Scientist: How does a binder cover exposed hydrophobic side chains while accommodating the charges beside them? That is the problem at this site on a bacterial HIT family hydrolase.

Target: MDKDCLFCKIVAGEIPADKVFEDEDFIAIIDIKPVNLGHILLLPKKHYRNLLDLPADILDKLGGHLQKLSLAVKQATGADGINIGMNNEGAAGQLIFHQHSHIMPRFTNDGFHHWQGKENYTSEDFKKIVEEIKRAL

Starting 69-residue minibinder: SYLDAEERLLRFFRELLEELREGEDLRATVDYARALLRRYAENDPELRELFRQIRRAAEENERRRRRRR

Predicted structure:
Amino acid sequence: MDKDCLFCKIVAGEIPADKVFEDEDFIAIIDIKPVNLGHILLLPKKHYRNLLDLPADILDKLGGHLQKLSLAVKQATGADGINIGMNNEGAAGQLIFHQHSHIMPRFTNDGFHHWQGKENYTSEDFKKIVEEIKRAL
Amino acid sequence: SYLDAEERLLRFFRELLEELREGEDLRATVDYARALLRRYAENDPELRELFRQIRRAAEENERRRRRRR
């Protein structure tokens, strides 16, 4: 447990949170700055920085928890859709460096927008990046 | 011991203020503390006053960092 981590403090009971789920390895809490009411955070109890360094035993359980909690959030809120998001590193918007997954209820015309793509890359850019990604696997 | 949300926030805010007065850069933590106050203790006058002190300490740390750069 990292004593300077806000989410570690929540897991330890030092900071209040509204828990909606807890098991041996995970806790799910209400996001206090939600995109819509019912927005929750799913996080491991142990401190890992983000998705990129989760151990296999935690990672193996993550998908099942995400599905179960998304269905519960969708039913409880009447949402038209669900976003699941993870911000990995500061450039992607990570502000608290304890891995957490957002589960966000969405409604038609709820005022939030998806990110925009770019159209300024060439065919050679795409060919090269495909090979570089394959090489890094 | 069992502590209610306001008691836990008082302990957390006092610790945060001490760290800020020692010069720590805790901007993300201060923003989260603001959200905690709003969610759990919006009408608690002691916590509201303590958070004003937290904000002032954080602003002073920003001024010091800018002068040292």
């Amino acid at each position: 447990m990292d004593k300077d981590c806000l989410f570690c403090k929540i897991v330890a009971g030092e900071i209040p949170a509204d828990k909606v789920f807890e098991d041996e390895d995970f806790i799910a809490i209400i996001d206090i700055k939600p995109v819509n009411l019912g927005h929750i955070l799913l996080l491991p109890k142990k401190h890992y920085r983000n998705l990129l360094d989760l151990p296999a035993d935690i990672l193996d359980k993550l998908g099942g928890h995400l599905q179960k909690l998304s269905l519960a959030v969708k039913q409880a809120t009447g949402a038209d859709g669900i976003n699941i998001g993870m911000n990995n590193e500061g450039a992607a918007g990570q502000l608290i460096f304890h891995q957490h997954s957002h589960i966000m209820p969405r409604f038609t015309n709820d005022g939030f927008h998806h990110w925009q793509g770019k159209e300024n890359y060439t065919s050679e850019d795409f060919k090269k990046i495909v090979e570089e990604i394959k090489r890094a696997l | 011991s069992y502590l209610d949300a306001e008691e836990r926030l008082l302990r957390f805010f006092r610790e945060l203020l001490e760290e800020l007065r020692e010069g720590e850069d805790l901007r993300a933590t201060v923003d989260y503390a603001r959200a905690l106050l709003r969610r759990y203790a919006e009408n608690d006058p002691e916590l509201r006053e303590l958070f004003r002190q937290i904000r002032r300490a954080a602003e002073e740390n920003e001024r010091r960092r800018r002068r040292r750069r």

Colleague: Every structure and binding effect here is computed, not measured.

Scientist: Summarise the binding consequence of F12I/Y32S/Y40P. Binder F12 touches target L6, K9 and I15; Y32 touches target L6, I10 and I32; Y40 covers target P16 to D18.

Colleague: Greatly reduced predicted binding, with no reliable pose. Losing three aromatic rings probably strips away hydrophobic cover, and proline may disrupt helix 2.

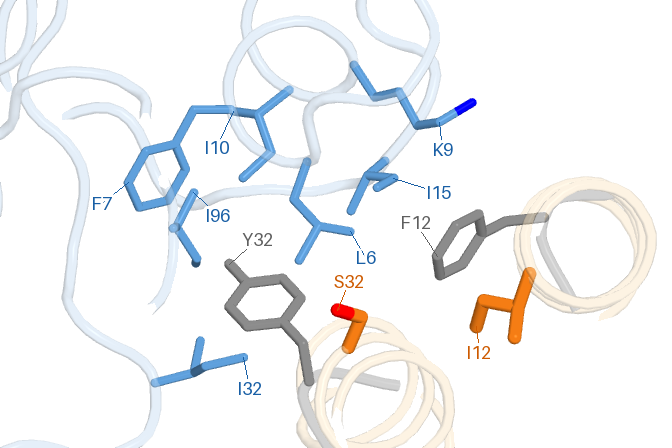
F12I/Y32S overlaid on the earlier pose, with old side chains gray, new ones orange and target residues, including L6, I15 and I32, blue. These views use one predicted model apiece and draw its polar contacts as dashes; only those that persist from model to model count as bonds in the text.

Scientist: True or false: A28F/Y32K weakens the starting design's binding. A28 grazes target L95, while Y32 covers the hydrophobic patch around target L6.

Colleague: True, predicted binding is far weaker, and placement is uncertain. Lysine may bury a charge, or phenylalanine may crowd the interface.

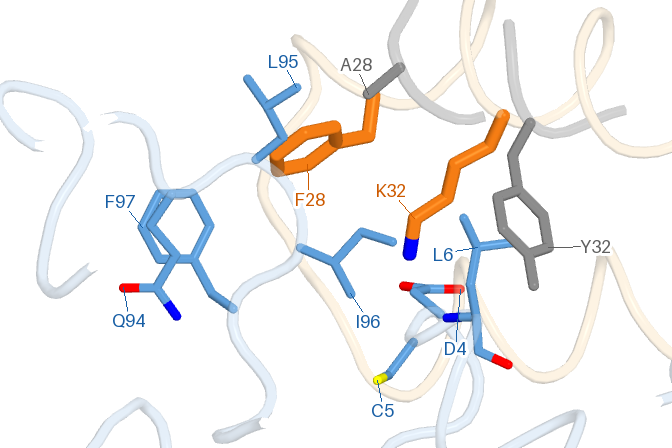
A28F/Y32K overlaid on the earlier pose, near target L6, L95 and I96.

Scientist: What's the likely effect of F12M/Y40F? F12 spans target L6, K9 and I15, and Y40 hydrogen-bonds to target D18's backbone and side chain.

Colleague: A predicted loss. M12 keeps only target I15, and F40 loses target D18. A new salt bridge from binder E15 to target K9 apparently cannot compensate.

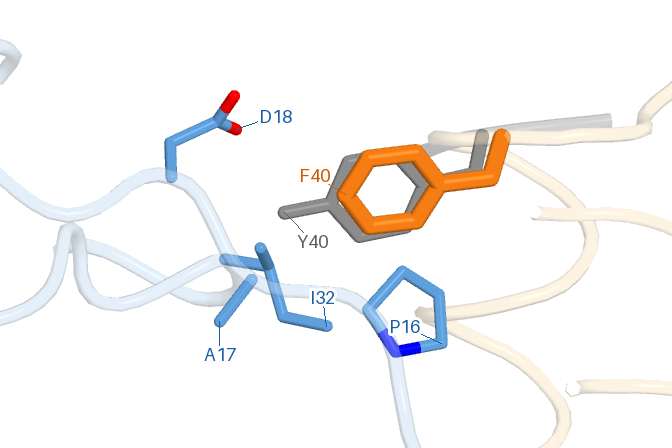
Y40F beside target P16, A17 and D18.

Scientist: If we make F12L/A35M/L36I, do we lose affinity? Besides F12's contacts, A35 touches target I32 and K33, and L36 touches target I15 and I32.

Colleague: Yes, predicted affinity falls sharply. No dependable pose emerges, although all three remain hydrophobic, so shape probably matters too.

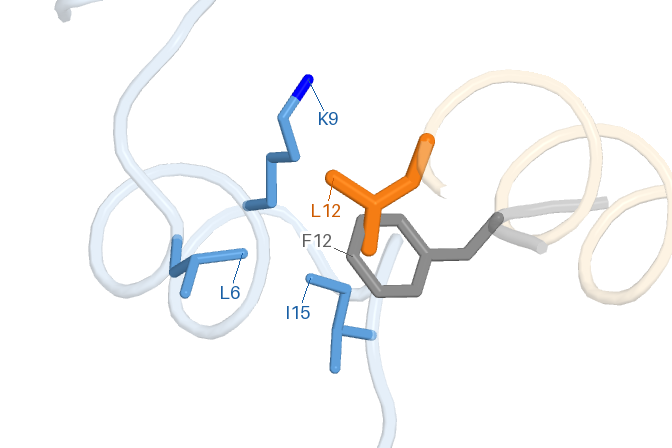
F12L beside target L6, K9 and I15.

Scientist: Does A28V/T29E strengthen the binder's hold? A28 and T29 only brush target L95 and L6, respectively.

Colleague: Yes, it strengthens predicted binding, and both replacements carry forward. V28 now rests against target L95 and E29 against target L6, suggesting that a little more reach fills gaps.

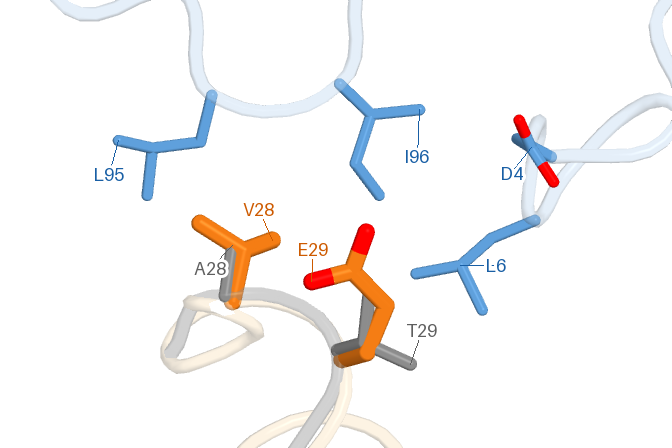
A28V/T29E near target L6 and L95.

Scientist: Summarise what R8K/L10F/Y40F does to that design. R8 touches target E14 and P16 and hydrogen-bonds to target G13's backbone, L10 has no lasting contact, and Y40 bonds to target D18.

Colleague: Essentially unaltered predicted binding, so none is kept. K8 retains the hydrogen bond and adds packing against target G13, while Y32 gains target I96. These may offset F40's missing hydrogen bonds.

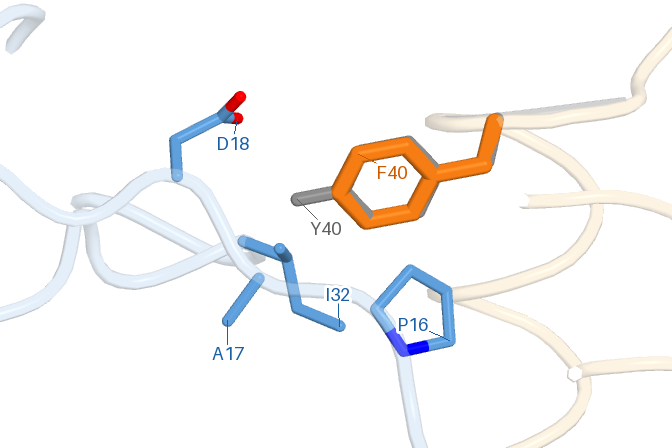
Y40F near target P16, A17 and D18.

Scientist: True or false: Y32M/L36R binds less well than the best design so far. Both old residues meet the hydrophobic patch, sharing target I32.

Colleague: True, far less well in the prediction, with no trustworthy pose. Losing the ring and putting a charge among nonpolar groups could both contribute.

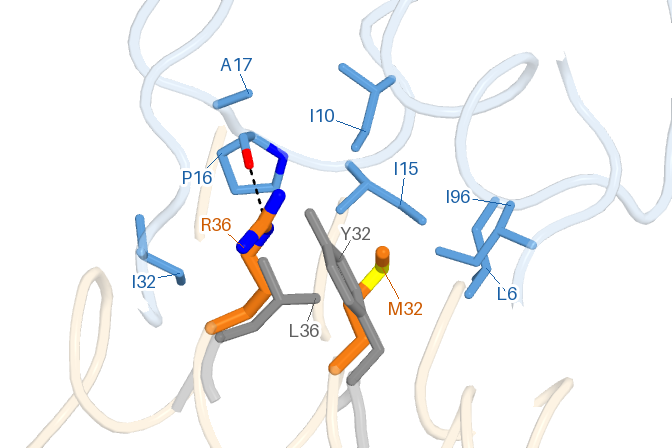
Y32M/L36R near target L6, I10, I15 and I32.

Scientist: What's the likely effect of Y32V/R39A? Both old residues touch target I32, and R39 forms a salt bridge with target D18.

Colleague: A large predicted loss. The pose is uncertain, but shortening both side chains probably sacrifices packing and charge pairing.

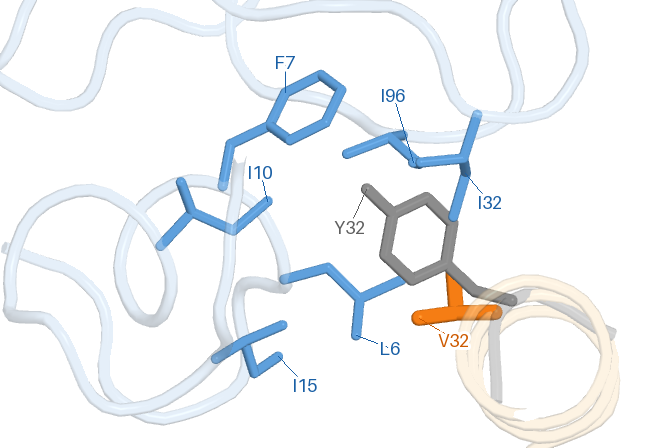
Y32V overlaid on the earlier pose, near target L6, I10 and I32.

Scientist: If we make E19R/R69Q, do we lose affinity? E19 sits near the similarly negative target D4, and R69 has no stable contact.

Colleague: No, we gain predicted affinity, and both are kept. R19 lies against target D4 and forms a salt bridge, while Q69 stays unengaged. Turning repulsion into attraction is the likely reason, though that replacement is not tested alone.

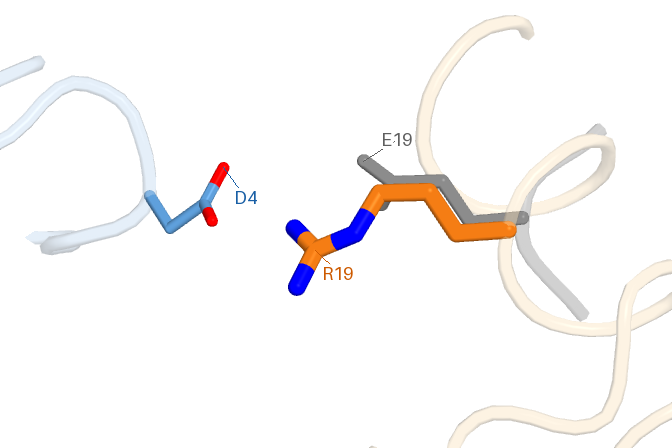
E19R beside target D4.

Scientist: Does R34A/Y40L tighten binding? R34 is near another positive charge, target K33, and Y40 spans target P16 to D18.

Colleague: No, predicted binding gets much weaker. A34 makes no lasting contact, and L40 reaches only target P16. Lost packing and hydrogen bonds probably outweigh any relief from repulsion.

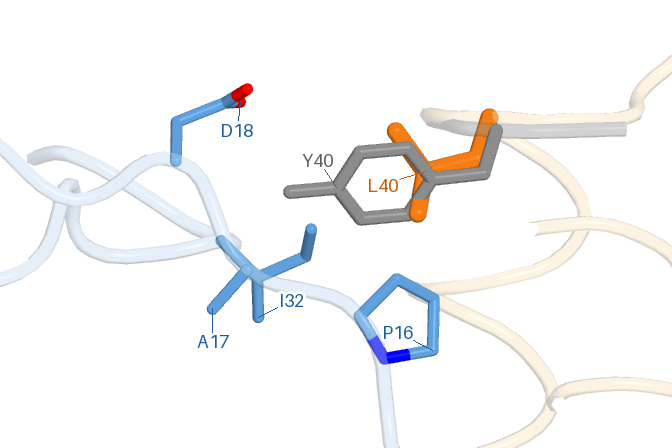
Y40L beside target P16, A17 and D18.

Scientist: Summarise the consequence of A5I/F13W/Y40F. A5 touches target P16, F13 has no regular partner on the target, and Y40 bonds to target D18.

Colleague: Reduced predicted binding. I5 still touches target P16 and W13 adds no contact. F40, lacking the hydroxyl, loses target D18, a plausible cause.

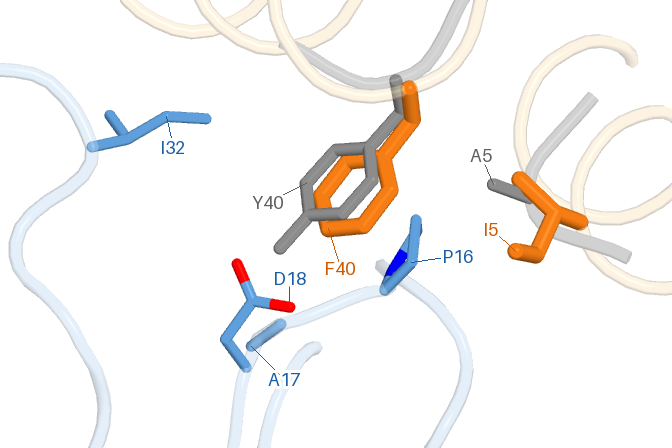
A5I/Y40F near target P16, A17 and D18.

Scientist: True or false: A5I/R8K/E42P weakens binding. A5 and R8 meet the target loop around P16, while E42, in a binder loop, has no stable contact.

Colleague: False; predicted binding improves, and all three carry forward. I5 keeps target P16, K8 adds packing against target G13, and P42 stays unengaged. A closer fit or a stiffer binder loop may help, but their shares are unclear.

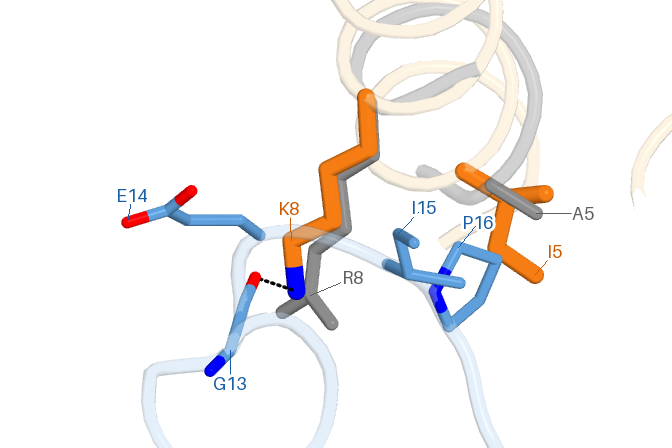
A5I/R8K beside target G13, E14 and P16.

Scientist: What's the likely effect of L9R/F12Y/R19K? L9 touches target P16, F12 spans target L6, K9 and I15, and R19 pairs with target D4.

Colleague: A large predicted loss. R9 keeps its contact and K19 its salt bridge, but K19 also approaches positive target K9. Y12 retains only target I15, E29 loses target L6, and Y32 loses target I10. Added polarity may unsettle the hydrophobic packing.

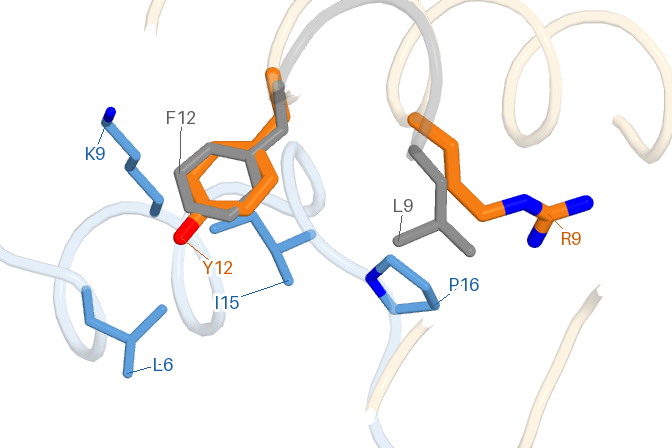
L9R/F12Y near target L6, K9, I15 and P16.

Scientist: If we make F12M/E15Q/Y40M, do we lose affinity? The rings cover target I15 and P16, among others, and E15 pairs with target K9 near target D4.

Colleague: Yes, predicted affinity falls. M12 touches only target I15, Q15 scarcely reaches target K9, M40 loses target D18, and L36 loses target I15. Flexible methionines seem poor substitutes for these rings, and the lost salt bridge may matter too.

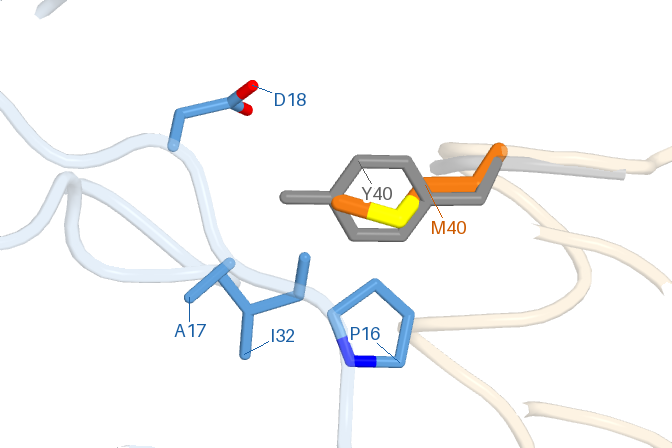
Y40M beside target P16, A17 and D18.

Scientist: Does D4E/R27E/E49R strengthen the hold? None of these binder residues consistently touches the target.

Colleague: No, predicted binding stays roughly where it was, so they are not kept. The new residues also lie outside the interface, probably explaining why even charge reversals matter little.

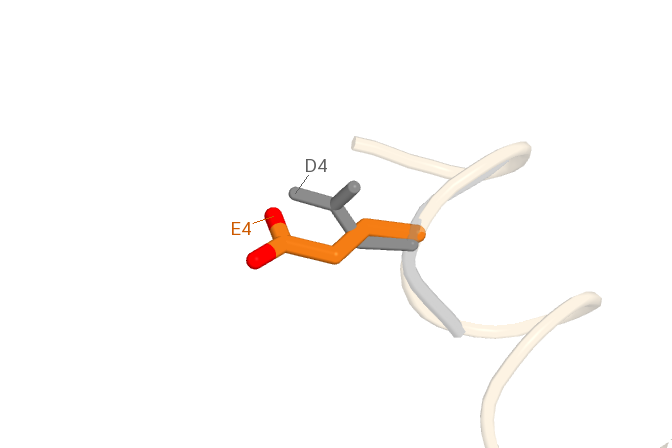
Binder D4E, with no target residue close enough to draw.

Scientist: Summarise the consequence of L3A/D4E/R52E, also at binder positions without lasting target contacts.

Colleague: Essentially unaltered predicted binding, and the best design so far stands. No replacement gains a contact, so the interface probably changes little.

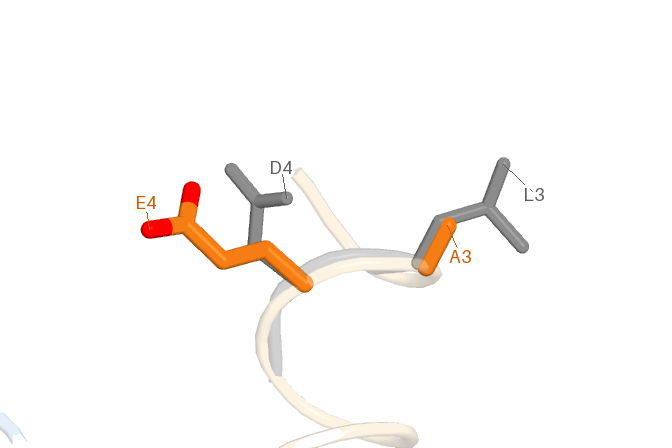
Binder L3A/D4E, with no target residue near enough to show.

Scientist: True or false: I5V/E29H/D31Y weakens binding. I5 touches target P16, E29 touches target L6, and D31 pairs with target K33.

Colleague: True, it is predicted to bind less well. V5 and H29 keep their contacts, and H29 adds a hydrogen bond to target D4's backbone. However, Y31 disengages, E15 loses target K9, and R19 loses its packing against target D4. Two lost salt bridges may outweigh the new bond.

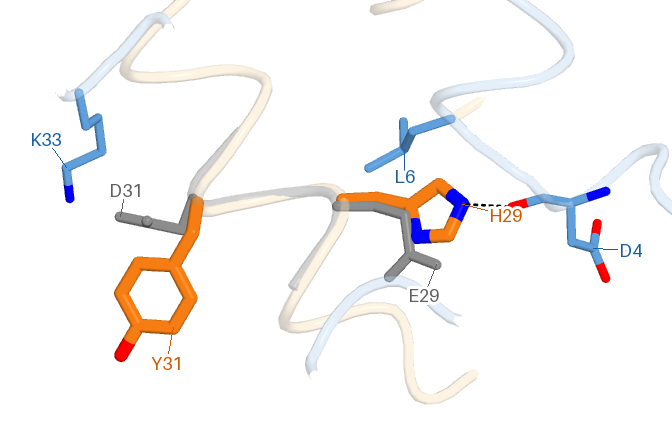
E29H/D31Y near target D4, L6 and K33.

Scientist: What's the likely effect of Y32H/Y40W? Y32 covers target L6, I10 and I32, and Y40 hydrogen-bonds to target D18.

Colleague: A predicted loss. H32 misses target I10, and W40 keeps the packing without the hydrogen bonds. Aromaticity alone seems insufficient.

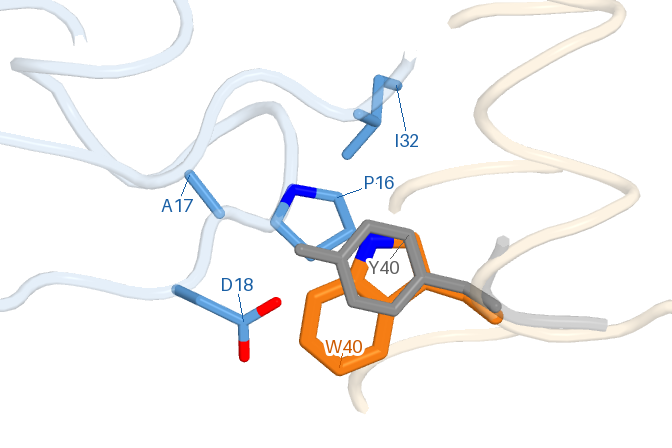
Y40W beside target P16, A17 and D18.

Scientist: Which design is best overall?

Colleague: The one carrying A5I/R8K/E19R/A28V/T29E/E42P/R69Q. It has a confidently modelled interface and is predicted to bind far better than the start.

Its sequence: SYLDIEEKLLRFFRELLERLREGEDLRVEVDYARALLRRYAPNDPELRELFRQIRRAAEENERRRRRRQ

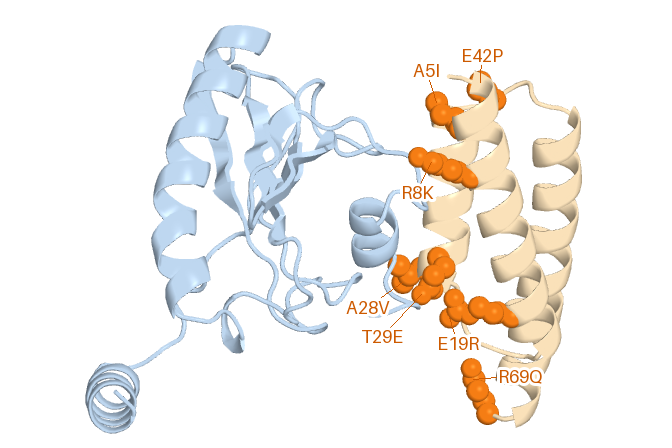
The final complex, with the target pale blue, the binder pale orange and side chains that differ from the start as orange spheres.

Scientist: What does this target want from a binder?

Colleague: The predictions favor binder F12, Y32 and L36 over the patch formed by target L6, I10, I15 and I32, with Y40 supplying a ring for target P16 and a hydroxyl for target D18. Around them, they favor hydrophobic I5, L9 and V28, a small A35, K8 along the target loop and E29 against target L6. They also favor complementary charges: binder E15, R19, D31 and R39 opposite target K9, D4, K33 and D18, respectively.

Because replacements come in groups, individual roles remain inferences. Still, the predictions argue against shrinking the central rings, putting charges into the hydrophobic patch or giving up salt bridges.